Recognizing a Helical Face of a Hemerythrin Domain

The site on this hemerythrin domain-containing protein from Streptomyces mixes nonpolar helical surface with charged side chains and loops. A 68-residue minibinder must cover the nonpolar groups without stranding the polar ones. All structures and binding effects described here are computed, not measured.

Target sequence: MRLRGHWAGEEAGLFRVMAENEEYAGYVSALVAEHRELDAFLAALDLDDPAQRTAFVRAVDELHEHIAKEEDGLFPASLTELTGDQWDLAMSAWSTVHGRPVAPAGTTDAGA

Starting binder, the first parent sequence: SMSREEASRQLYKGGAEALKKVPFSQLLKVARLVLRAARIADKGDPDTLDPEVESILRELAEIIREAQ

Substitutions are always in the binder, and a variant becomes the parent only if it is predicted to improve binding.

1. L19V+V22W. Binder L19, in helix 1, rests against target F56, while loop residue V22 grazes target M1 and R2. For this variant, the predicted association is strongly disfavored relative to the parent sequence. No reliable binding mode emerges. Valine may fall short of F56, or tryptophan may crowd the loop.

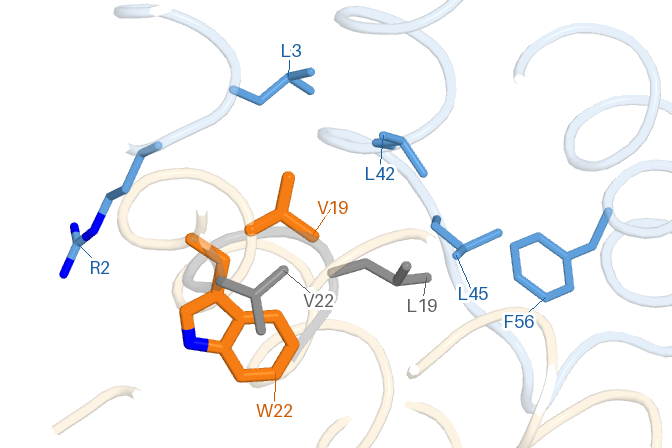
L19V+V22W overlaid on the parent's pose near target R2, L3 and F56, with old side chains gray, new ones orange and target residues blue. Each close-up shows one of several predicted models, with close polar atoms joined by dashes; the text goes by what most predictions agree on, which may be fewer bonds.

2. A16W+F24T. A16, in helix 1, brushes target L45 and L47. F24, in helix 2, lies against target L3, H6, W7 and I67, with a backbone hydrogen bond to M1. Given these substitutions, the model expects diminished binding. The complex cannot be placed with confidence, perhaps because threonine gives up broad aromatic contact or tryptophan lacks room.

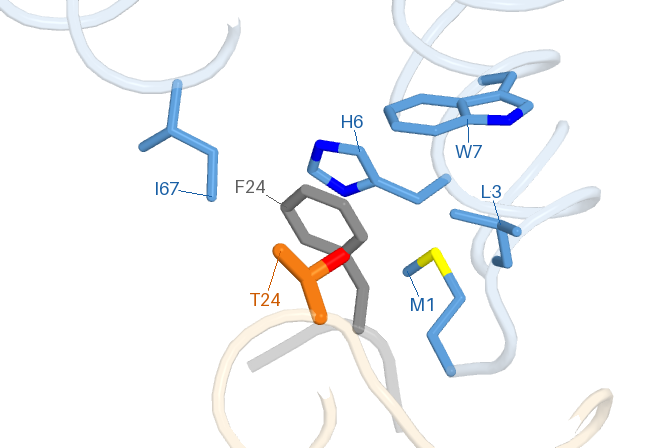
F24T overlaid on the parent's pose beside target L3, H6, W7 and I67.

3. S8A+F24Y. S8, in helix 1, has no persistent target contact, and F24 occupies the patch around target W7. The complex is predicted to bind more tightly than that of the parent, and both substitutions carry forward. Y24 keeps the M1 backbone bond and the packing on target L3, H6 and W7, trading I67 contact for a hydrogen bond to W7. That bond plausibly helps, although A8, still without a partner, may stabilize its helix.

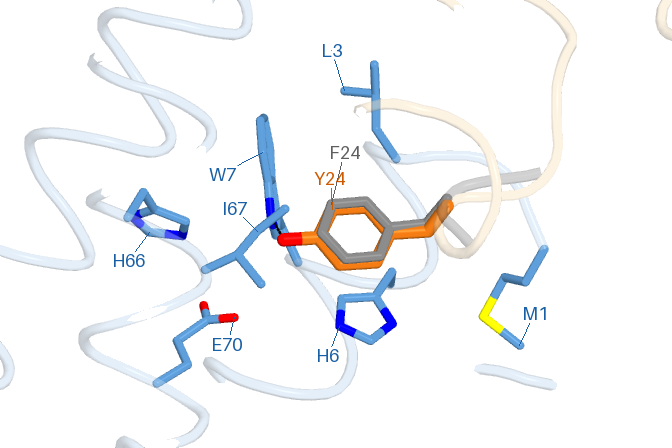
F24Y among target L3, H6, W7 and E70.

4. K20H+L35Y. K20, in helix 1, touches target A43 and hydrogen-bonds to its backbone; L35, in helix 2, covers target F56, V57 and V60. The modelled association is heavily disfavored, with no dependable pose. Histidine may lack lysine's reach, and tyrosine may fit this nonpolar surface poorly.

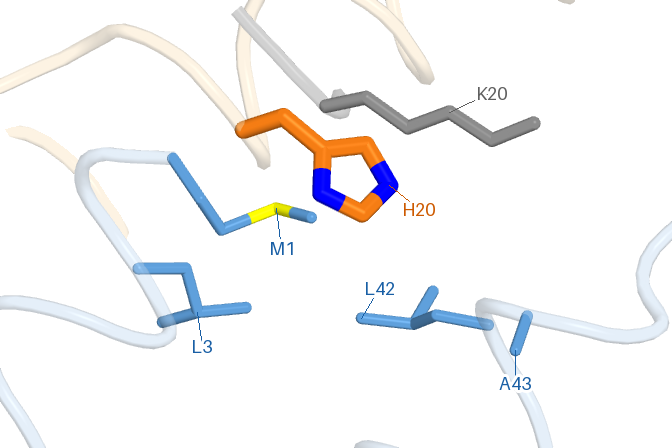
K20H near target L42 and A43.

5. L27F+R32L. In helix 2, L27 contacts target L3 and L63, and R32 hydrogen-bonds to target H64. The model expects greatly diminished binding and settles on no arrangement. Leucine cannot supply the hydrogen bond, and phenylalanine may overfill the space at position 27.

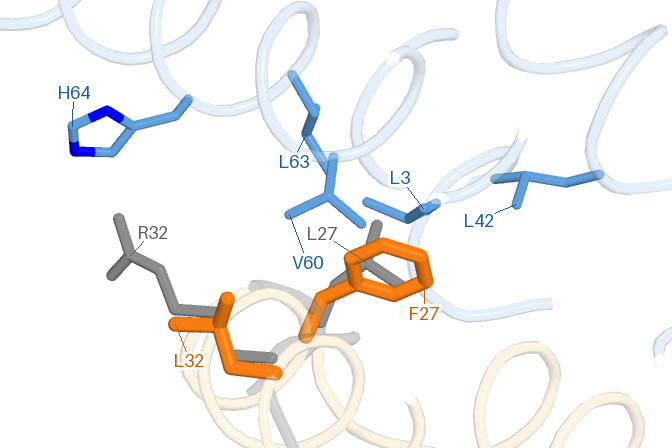
L27F+R32L with target L3, L63 and H64.

6. P23M+L27V. Loop residue P23 skims target M1 and R2, while L27 sits against target L3 and L63. This complex is predicted to bind far less tightly than the parent's, and its geometry is unresolved. Losing proline could loosen the turn, while valine is shorter than leucine and less suited to a helix.

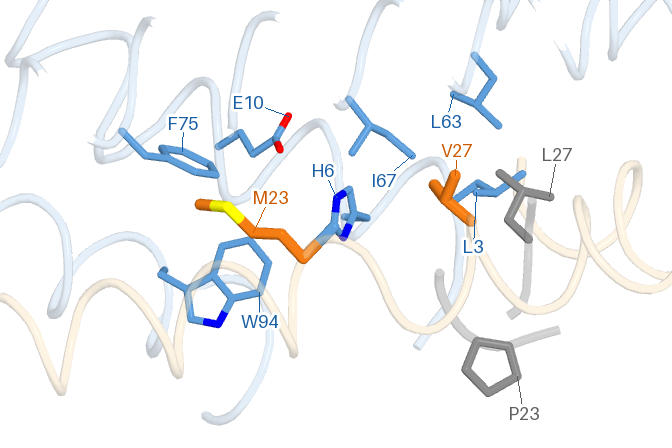
P23M+L27V near target L3, H6, L63 and I67.

7. K20H+Y24T. K20 bonds to the backbone of target A43, and Y24 both packs against and hydrogen-bonds to target W7. The computed association is strongly disfavored, without a credible pose. Threonine probably cannot span the tyrosine's patch, but each substitution has already appeared in a poorer variant, so either may be responsible.

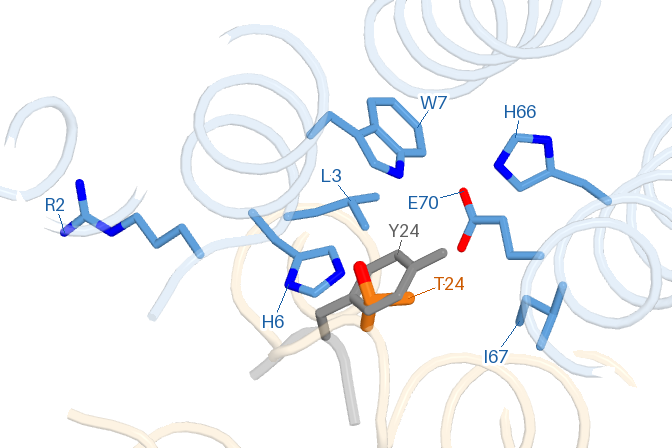
Y24T beside target H6, W7, I67 and E70.

8. A31M+R32H. A31, in helix 2, lightly touches target F56, V60 and L63, and R32 bonds to target H64. The model expects sharply diminished binding. Yet M31 packs against target F56, A59 and V60, and H32 meets V60 and H64 while retaining the hydrogen bond. Binder Y24, however, loses its bond to target W7, suggesting that added bulk displaces helix 2.

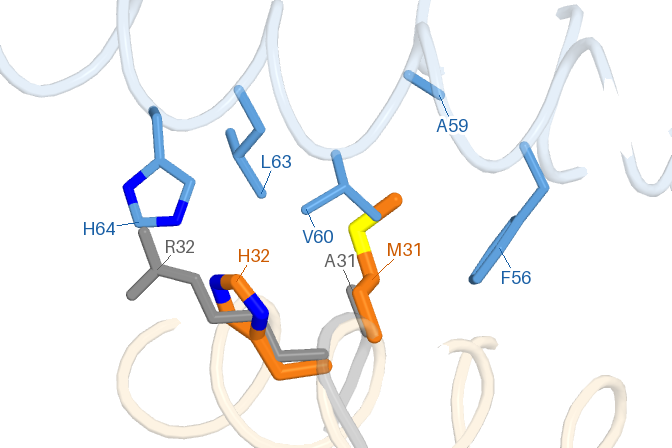
A31M+R32H facing target F56, A59, V60 and H64.

9. L19M+Y24H. L19 leans on target F56, and Y24 covers target L3, H6 and W7. The complex is predicted to bind much less tightly, and no trustworthy pose is found. Histidine offers a smaller, more polar ring, and flexible methionine may pack less firmly than leucine.

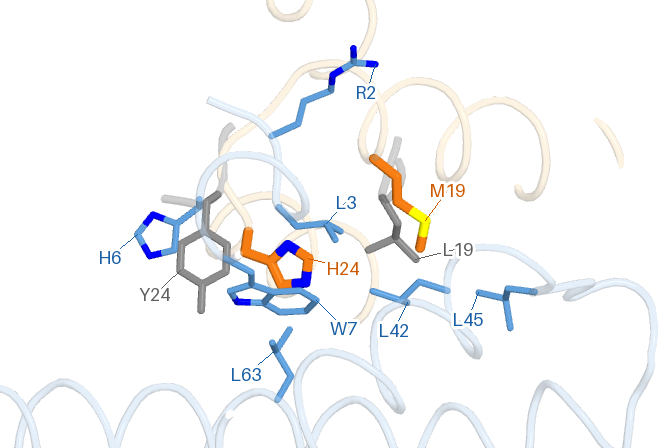
L19M+Y24H overlaid on the parent's pose near target L3, H6 and W7.

10. K21E+L28I. K21, at the end of helix 1, grazes target R2; L28, in helix 2, contacts target L63, H64 and I67. The predicted association is strongly disfavored, and the binder finds no definite position. Glutamate might seem to suit R2, so the cost may lie in isoleucine's branching near the backbone, though the pair cannot be separated.

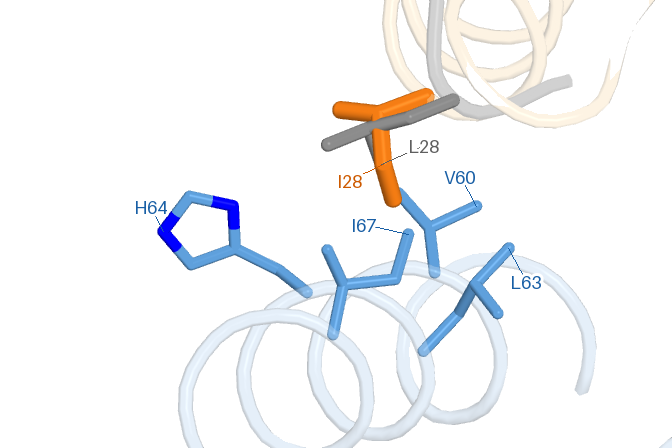
L28I against target L63, H64 and I67.

11. L28M+L35N. These helix 2 leucines cover target L63, H64 and I67, and target F56, V57 and V60, respectively. The model expects greatly diminished binding and gives no reliable structure for the complex. Asparagine would put a polar amide on nonpolar surface, and methionine may not reproduce leucine's fit.

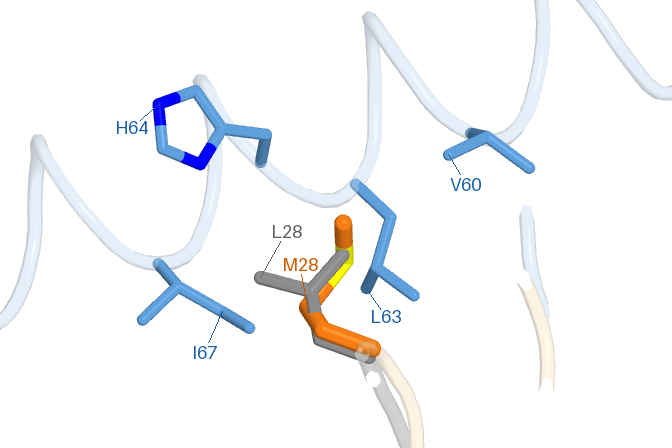
L28M with target V60, L63, H64 and I67.

12. K21E+Y24N. K21 barely reaches target R2, whereas Y24 lies across target L3, H6 and W7. The complex is predicted to bind far less tightly, with its pose undetermined. Asparagine can hydrogen-bond but presumably cannot replace the ring's packing. K21E may also contribute.

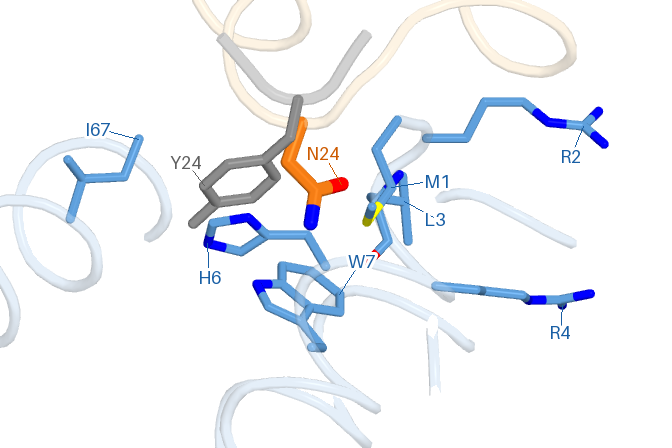
Y24N overlaid on the parent's pose near target L3, H6 and W7.

13. Y24W+A31L. Y24 hydrogen-bonds to target W7, and A31 just meets target F56, V60 and L63. The modelled association is heavily disfavored. W24 packs on target L3, H6 and I67 but loses W7 and the M1 backbone bond, while L31 contacts target V60, L63 and H64. Binder Y12 exchanges target D48 for F56, which binder L35 releases. Larger side chains again appear to disturb the fit.

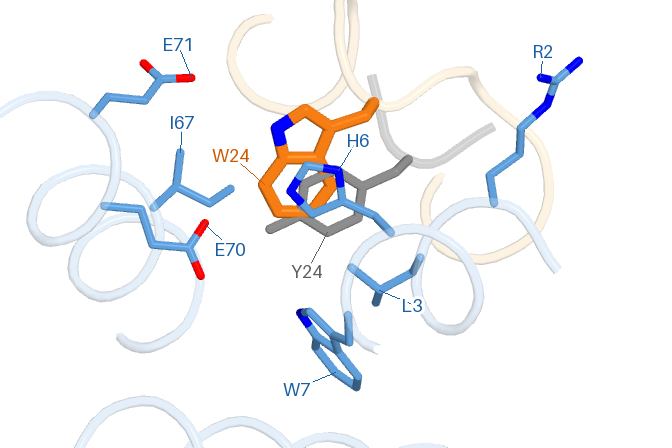
Y24W among target L3, H6, W7 and I67.

14. E5D+K21S. E5, in helix 1, has no lasting target contact, and K21 skims target R2. The model expects improved binding, and this variant becomes the parent. D5 forms a salt bridge with target R53, while S21 still only grazes R2. The pose shifts: binder Y12 and A16 gain target F56 and Y24 gains I67, while Y12 leaves D48 and L27 and L28 leave L63. The salt bridge and repacking may both help, and neither substitution can be credited alone.

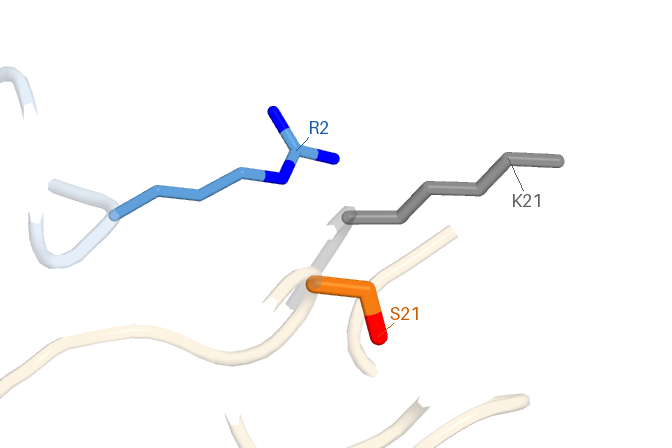
K21S beside target R2.

15. Y12F+L35R. Y12, in helix 1, contacts target L47, R53, F56 and V57, and L35 now rests on target V60 and D61. The complex is predicted to bind much less tightly than the parent's. R35 touches target V57 and V60 and forms a salt bridge with D61, but F12 retains only L47 and R53. Binder L27 and L28 return to target L63 and V34 gains F56, while A16 loses F56, L27 loses I67 and A31 loses H64. The new ion pair may not repay this rearrangement.

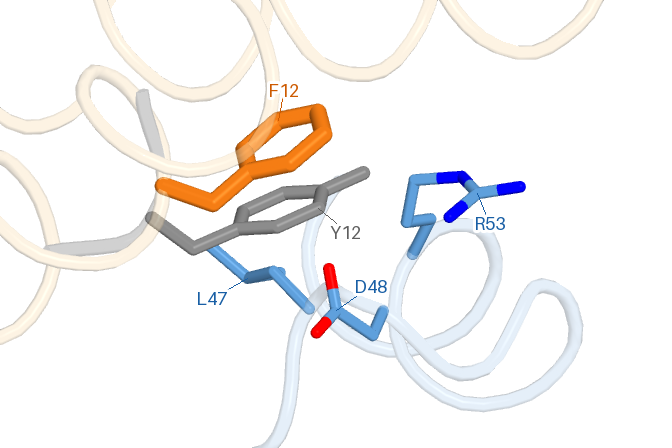
Y12F near target L47, D48 and R53, with the parent laid onto the variant's pose.

16. Y12F+D50P. Y12 lies against target L47, R53, F56 and V57, while binder loop residue D50 has no stable target contact. The predicted association is favored, and both substitutions are kept. F12 nestles among target L45, L47, Q52, R53 and F56, and binder A8 now packs on R53. P50 stays out of contact and may stiffen its loop. Because Y12F appears with both outcomes, L35R is the likelier liability in variant 15.

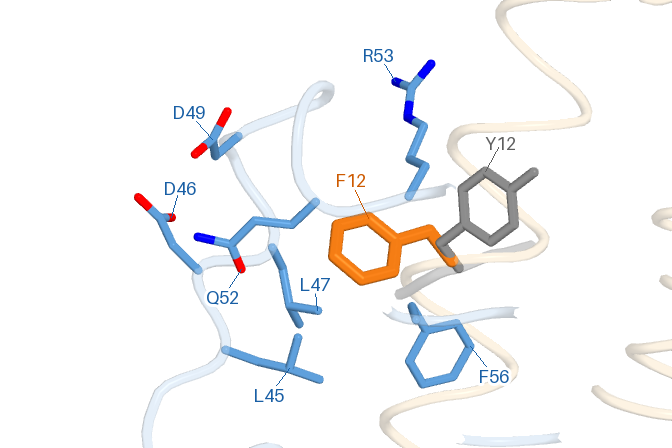
Y12F among target L45, L47, Q52, R53 and F56.

The best design is variant 16, which carries E5D+S8A+Y12F+K21S+F24Y+D50P. It is predicted to bind far better than the starting binder, with a confidently modelled interface.

Final sequence: SMSRDEAARQLFKGGAEALKSVPYSQLLKVARLVLRAARIADKGDPDTLPPEVESILRELAEIIREAQ

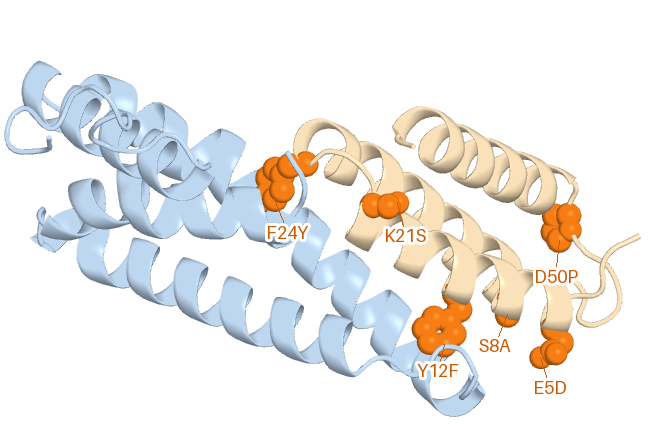
The final complex, with the target pale blue, the binder pale orange and side chains that differ from the start as orange spheres.

The predictions favor an aromatic anchor on each of the binder's first two helices. Position 12 suits a phenyl ring beside target L47, R53 and F56. Position 24 suits tyrosine, which covers target L3, H6, W7 and I67 and, in the final model, hydrogen-bonds to W7 and E70. Leucines at binder positions 19, 27, 28 and 35 cover the target's helical face, with alanines at 16 and 31 allowing a close approach. Around the rim, binder D5 and K13 pair with target R53 and D48, and binder K20 and S21 hydrogen-bond to target L42 and R2.

The predictions discourage enlarging those alanines, replacing the leucines, or putting a small polar residue or tryptophan at position 24. Every variant changes residues in pairs, so these preferences remain inferences.